The target, a DUF995 domain-containing protein from Jannaschia pohangensis: MFFPMRGLAAILMGLLASGGAVWAQERPITPEVLLGRIEGRTMAFVDRRTGAVVGYERFLSRSQSQWRDENGKCVRGDVYVEGPTLCFRYEDEPSVAHCWLPFKEGPDVGYRSTLTGEVQLMRDAEPADAECEIVPLS

The starting design, a 72-residue minibinder: MSEKELNPEDALTEEDKKKLKEIVERFAKRIREEGADAEARMDMYRAILSYYQNGNLSEEEFVELLRILFGL

Predicted complex (target, then binder):
Amino acid sequence: MFFPMRGLAAILMGLLASGGAVWAQERPITPEVLLGRIEGRTMAFVDRRTGAVVGYERFLSRSQSQWRDENGKCVRGDVYVEGPTLCFRYEDEPSVAHCWLPFKEGPDVGYRSTLTGEVQLMRDAEPADAECEIVPLS
Amino acid sequence: MSEKELNPEDALTEEDKKKLKEIVERFAKRIREEGADAEARMDMYRAILSYYQNGNLSEEEFVELLRILFGL
């Protein structure tokens, strides 16, 4: 079994050489600009890999939101900018910040998790899509 | 090249770059500790590359973030 350490420099060089031609579809979005455009709106968030709706965010103001998960459970959150990221901190887990690197990719606005690198795509939604429901006990 | 295409509200401040470095450091540490797959590392690489291609990072800053991400 070979050790991959010799490939590290080649991997870095290959990334630099190919990045501009193959991977350059993402364009960073300044979080403050993004907030100004989505304030007051309801947006759906979709997992890019699976296409599944993860949930809905109502942007109540530049600093407050309400998240509705796929089961209809809602939670209020704080929205804030931290450097290049847009962060969400929810009342049911106030010790955890969910910070995302926003970007544009073609017609889509995407958010990359700073924890996992996974991407959610933002879609327009109707206010009715984010209405809260009484979640069954189970 | 047109200087008109650089939008001031798209620029990263020095504080933003400091935060980006901290983000990449924590991400890289998590990946090493959890044994995360190559896909996660490549996803963060795409974000770093996009900043460089958008003119938000100098060549030196870009290379530094890559060294951190790949543990060099």
């Amino acid at each position: 079994m070979f050790f991959p350490m010799r490939g590290l420099a080649a991997i870095l060089m290959g990334l630099l050489a190919s990045g501009g031609a193959v991977w350059a579809q993402e364009r960073p979005i300044t979080p403050e600009v993004l907030l100004g455009r989505i304030e007051g709106r309801t947006m759906a968030f979709v997992d890019r890999r699976t296409g599944a709706v993860v949930g809905y965010e109502r942007f109540l103001s530049r600093s407050q939101s309400q998240w509705r998960d796929e089961n209809g459970k809602c939670v209020r959150g704080d929205v804030y900018v931290e450097g290049p990221t847009l962060c969400f901190r929810y009342e049911d887990e106030p010790s955890v910040a969910h910070c995302w690197l926003p970007f544009k990719e073609g017609p889509d606005v995407g958010y990359r998790s700073t924890l996992t690198g996974e991407v959610q795509l933002m879609r327009d939604a109707e206010p009715a899509d984010a209405e809260c429901e009484i979640v069954p006990l189970s | 090249m047109s200087e008109k295409e650089l939008n001031p509200e798209d620029a990263l401040t020095e504080e933003d770059k400091k935060k980006l470095k901290e983000i990449v450091e924590r991400f890289a540490k998590r990946i090493r500790e959890e044994g995360a797959d190559a896909e996660a590392r490549m996803d963060m690489y795409r974000a770093i590359l996009s900043y460089y291609q958008n003119g938000n990072l100098s060549e030196e800053e870009f290379v530094e973030l890559l060294r951190i991400l790949f543990g060099l």

The site mixes strands and loops. The binder's first helix lies against target E82, G83 and the stretch from T114 to G117, while its second meets target E26, P28, R49, L101 and R112. All structures and binding outcomes here are computed predictions, not measurements. Each candidate modifies the best design so far, which I call the template.

## Candidate 1: D37G and S50A

What this pair does to predicted binding is improve it, and it becomes the template. On helix 2, A50 rests against target E26 and P28 as serine did, and losing the hydroxyl may suit the nonpolar proline ring. Binder loop position 37 has no lasting target contact either way, though glycine could help indirectly.

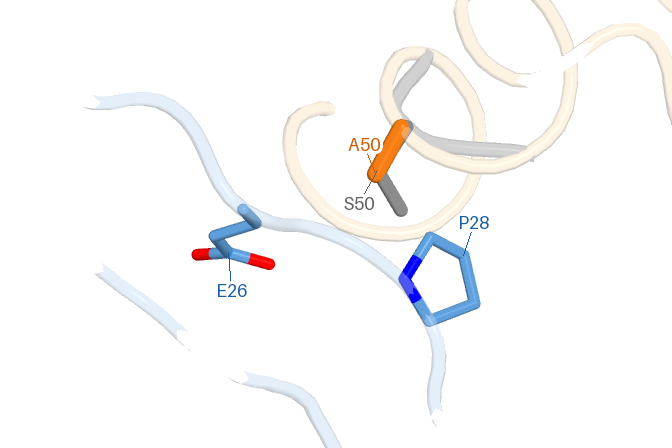
S50A beside target E26 and P28, with the old side chain gray, the new one orange and target residues blue. Throughout, dashed lines are the polar contacts of just the one model drawn; a bond that most other predictions lack is treated as absent in the text.

## Candidate 2: K19E and A50D

If I had to sum up this prediction, it'd be much worse. The binder can no longer be placed reliably. K19, on helix 1, had formed a salt bridge with target E82, and binder A50 lay against target E26, so both new acids may face charge repulsion.

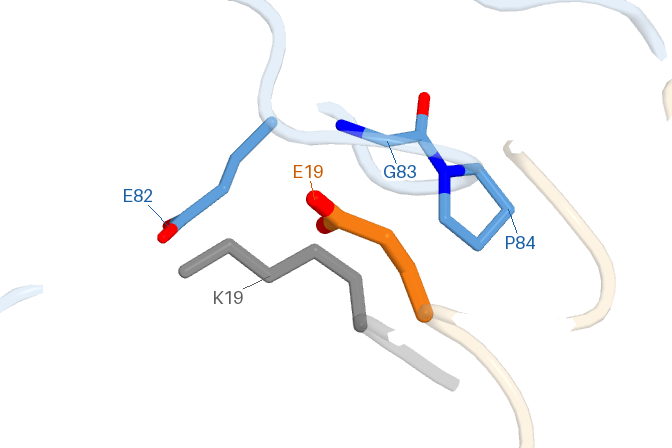
K19E near target E82, G83 and P84.

## Candidate 3: D43T and A50V

In our screen, these helix 2 changes are predicted to weaken binding sharply. Binder T43 keeps the hydrogen bond from its backbone to target R112, and V50 adds contact with target R27. Losing a negative charge near arginine could hurt, as could crowding from the branched valine.

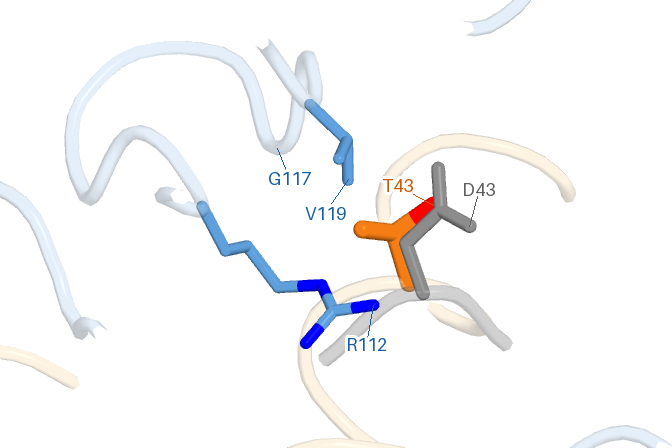
D43T with target R112, G117 and V119.

## Candidate 4: D10L and A50V

This variant greatly reduces predicted binding. In the binder's opening loop, D10 only grazed target T30, whereas L10 lies against both P28 and T30. Binder V50 keeps alanine's partners, but F27 loses target G117. Valine at 50 is a suspect again, although it is not tested alone.

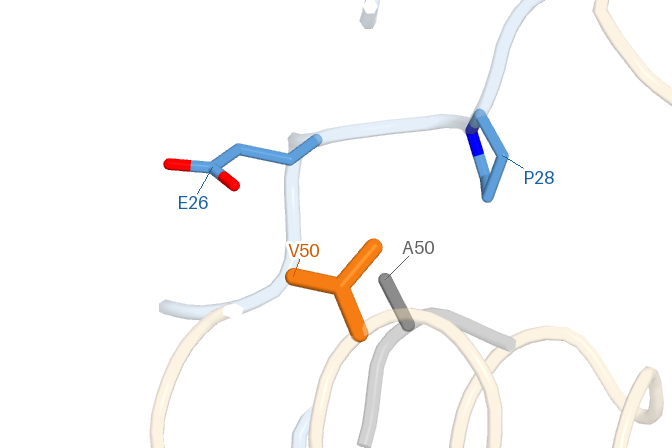
A50V against target E26 and P28.

## Candidate 5: F27L and R30L

The predicted verdict is far worse, with no dependable model of the complex. On helix 1, F27 had covered target T114 through G117, and R30 had hydrogen-bonded to the backbone of target L115. Leucine offers neither a flat ring nor a side-chain donor, so either loss could matter.

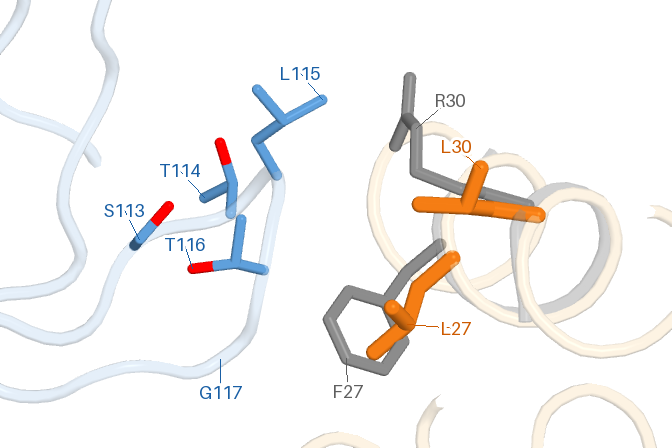
F27L and R30L laid onto the template's pose, beside target S113 through G117.

## Candidate 6: I23V and F27Y

Our screen predicts essentially unchanged binding, so the template stays. The binder shifts, but on helix 1 the smaller V23 still reaches target T114. Y27 keeps phenylalanine's contacts and adds a hydrogen bond to the backbone of target T116. This loop seems to accept either aromatic ring.

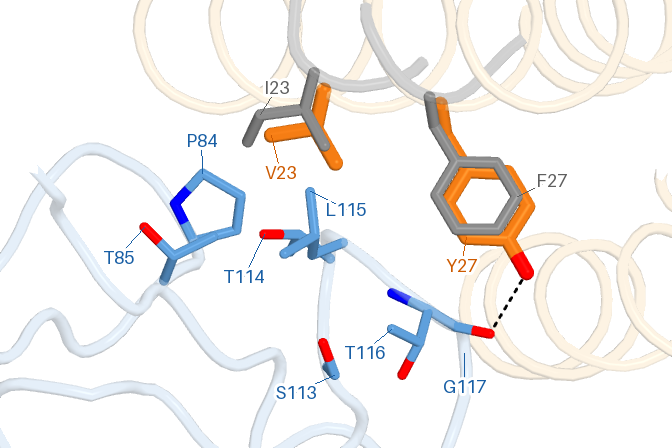
I23V and F27Y with target P84, T85 and S113 through G117.

## Candidate 7: D16N and R30I

What these helix 1 changes do to modeled binding is reduce it severely. N16 keeps target G83 and adds P84, but I30 hardly reaches target L115 and cannot make arginine's hydrogen bond. That loss is a plausible cause, though removing the charge at binder position 16 may contribute.

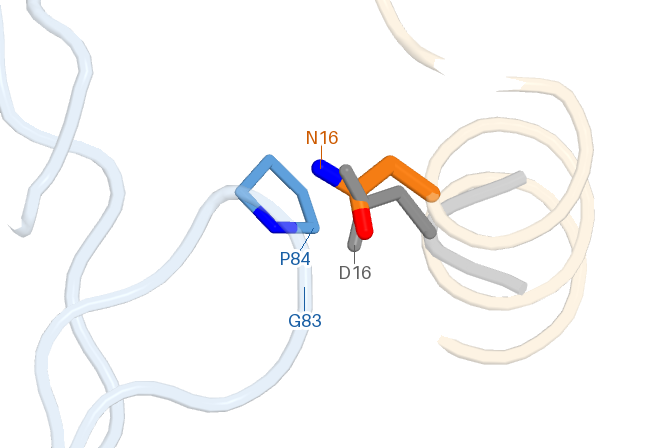
D16N next to target G83 and P84.

## Candidate 8: R30F and A50W

Summed up, the prediction is much worse, and no trustworthy binding arrangement emerges. Phenylalanine cannot replace binder R30's hydrogen bond to target L115, and tryptophan is probably too large for alanine's place against target E26 and P28.

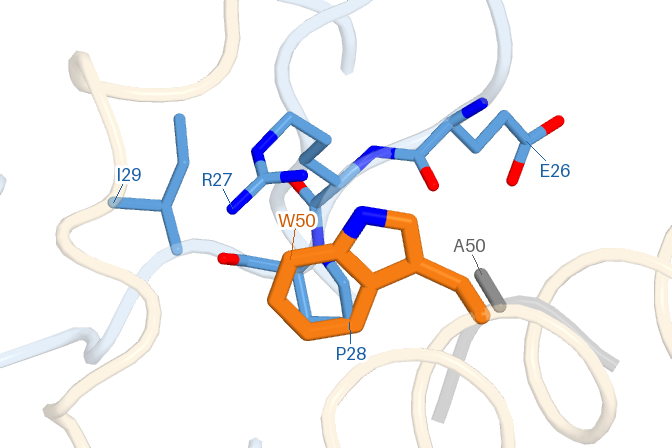
A50W laid onto the template's pose, near target E26 through I29.

## Candidate 9: R30K and A47F

The screen predicts far weaker binding and cannot settle where the binder sits. A47, on helix 2, had lightly brushed target E26, L101 and R112, and a phenyl ring may overfill that gap. Lysine keeps binder position 30 positive but may not reproduce arginine's reach.

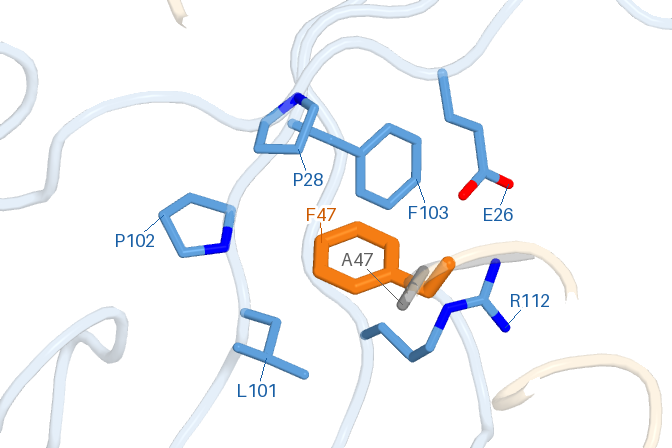
A47F among target E26, P28, L101, F103 and R112.

## Candidate 10: D10S and Y45F

This variant improves predicted binding, and both changes carry forward. Binder S10 only skims target T30, as aspartate did, and position 45 on helix 2 has no persistent target contact before or after. Elsewhere, binder N54 gains a hydrogen bond to the backbone of target E26 and contact with R27, so the benefit may be indirect.

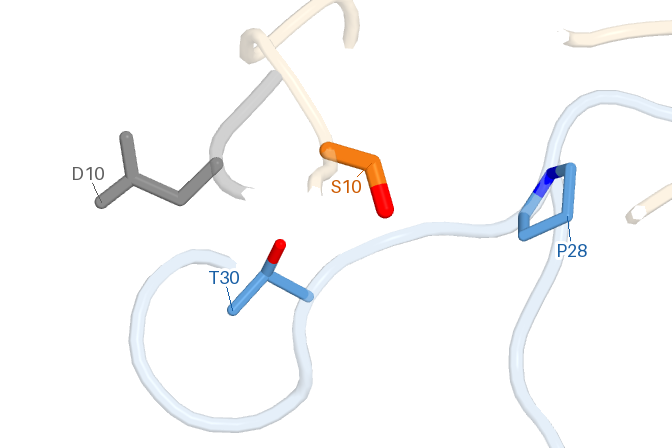
D10S near target P28 and T30.

## Candidate 11: F27L and A40L

My summary of this prediction is far worse. On helix 2, L40 turns alanine's faint touch on target T116 into real packing. Binder L27, however, only grazes target T114 and L115, where phenylalanine spanned T114 through G117. This second setback with F27L suggests that the ring matters.

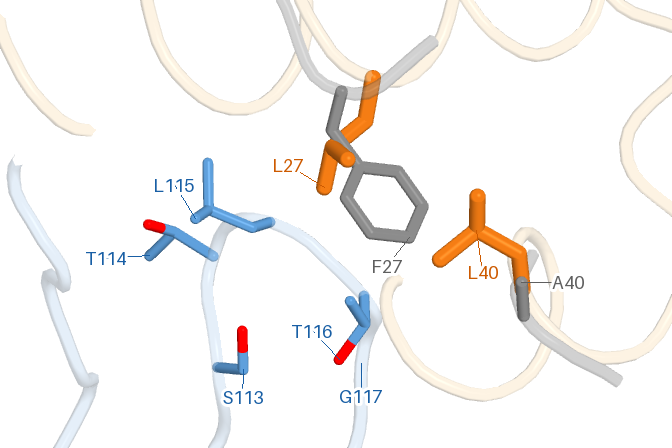
F27L and A40L along target S113 through G117.

## Candidate 12: R46Q and A47I

In our screen, this helix 2 pair is predicted to weaken binding greatly. Q46 removes a positive charge near target R48, and I47 packs against target L101, F103 and R112, where alanine made little contact. Both sound helpful, yet binder N54 loses its hydrogen bond to target E26 and its contact with R27. Extra bulk may be nudging the helix away.

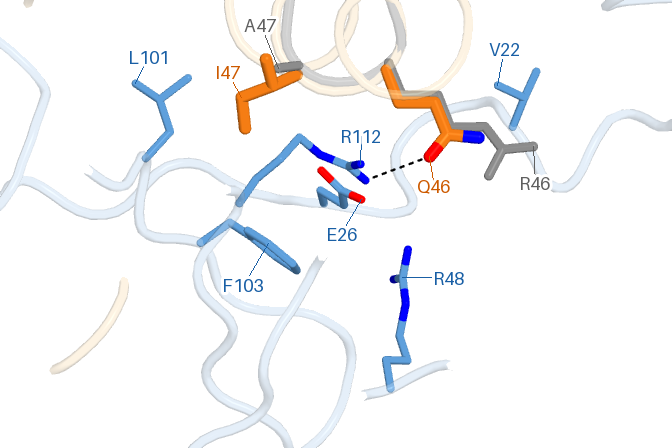
R46Q and A47I near target E26, R48, L101, F103 and R112, with the old binder laid onto the new pose.

## Candidate 13: L6K and N54S

The effect on predicted binding is a large reduction. In the binder's opening loop, K6 gives up leucine's contact with target R37, perhaps through charge repulsion. On helix 2, the shorter S54 loses asparagine's hold on target E26 and R27 and scarcely meets P28. The binder shifts, and a new salt bridge from its E9 to target R37 does not compensate.

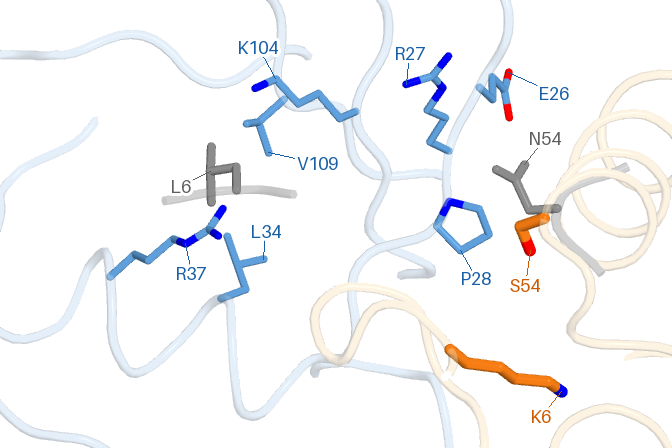
L6K and N54S with target E26, R27, P28 and R37.

## Candidate 14: K19R and Y51D

In short, the prediction is much worse, and the binder's placement becomes uncertain. Y51, on helix 2, had rested on target P28, and aspartate is a poor substitute for an aromatic ring against proline. Binder K19 had touched target G83, where the larger arginine may also fit badly.

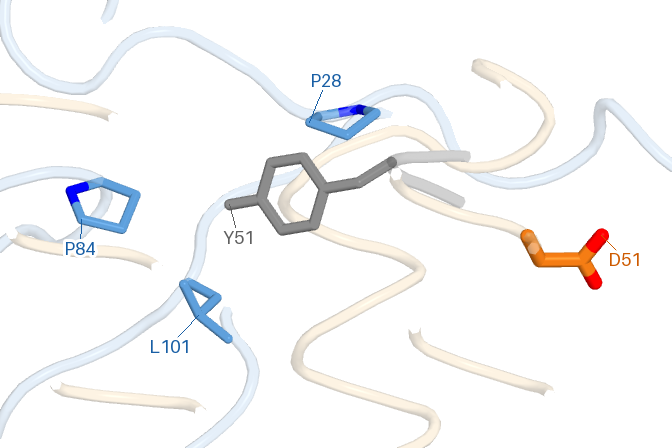
Y51D laid onto the template's pose, near target P28, P84 and L101.

## Candidate 15: A47G and L66V

Our screen predicts stronger binding, and this becomes the template. Binder G47 still brushes target E26 and R112 but no longer L101, which binder Y51 now contacts. Binder E39 also gains a salt bridge with target R49. Removing a methyl group may let helix 2 settle closer. Position 66, on helix 3, has no regular target contact either way, but could share the credit.

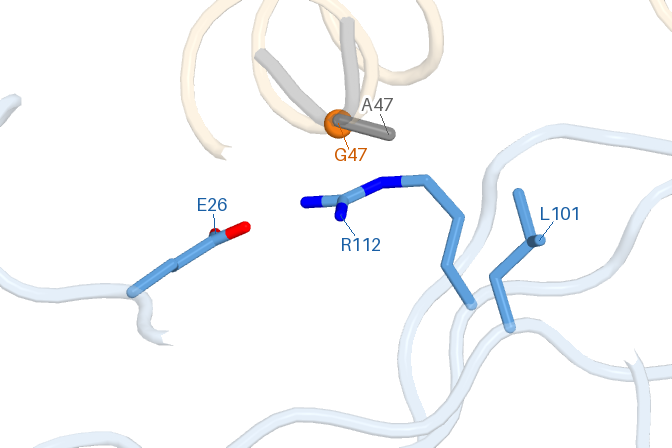
A47G facing target E26, L101 and R112.

## Candidate 16: G47Y and Y51V

What this pair does to predicted binding is cut it sharply. Binder Y47 now lies against target P28 and L101, while V51 keeps only P28. The salt bridge from binder E39 to target R49 disappears, as does binder N54's contact with P28. Moving the ring one helical turn earlier appears to unseat helix 2.

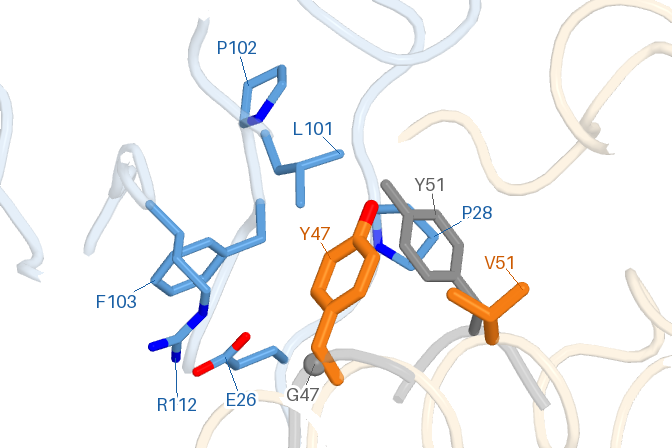
G47Y and Y51V near target E26, P28, L101 and R112, with the old binder laid onto the new pose.

## The resulting design

The best design is candidate 15, which carries D10S, D37G, Y45F, A47G, S50A and L66V and is predicted to bind far better than the start.

Its sequence: MSEKELNPESALTEEDKKKLKEIVERFAKRIREEGAGAEARMDMFRGILAYYQNGNLSEEEFVELVRILFGL

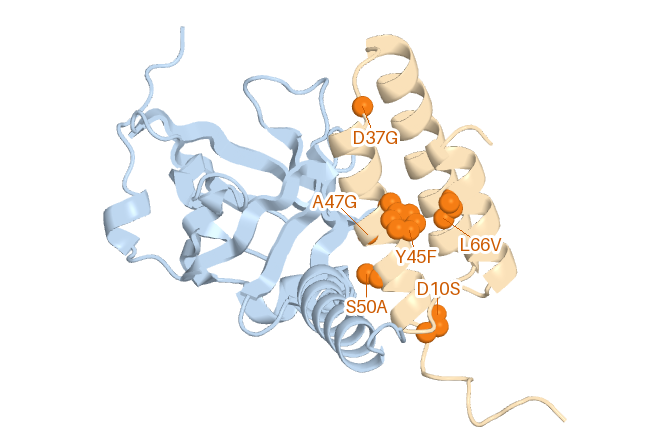
The whole final complex, with the target pale blue, the binder pale orange and side chains that differ from the start as orange spheres.

## What this target wants

Because the changes come in pairs, preferences at single positions are inferences. On binder helix 1, the predictions favor an aromatic ring at 27 against the target loop around T116, and lysine at 19 near target E82. Keeping binder R30 looks prudent, since every candidate replacing it fares much worse, although it is not among the final model's main contacts.

On helix 2, they favor acids at 39 and 43, near target R49 and R112, with Y51 against target P28 and L101 and N54 bonding to the backbone of target E26. Between these anchors they favor very small residues: glycine at 47 and alanine at 50. They argue against leucine at binder position 27, acids at 19, 50 or 51, and added bulk at 47 or 50, even when it makes new contacts.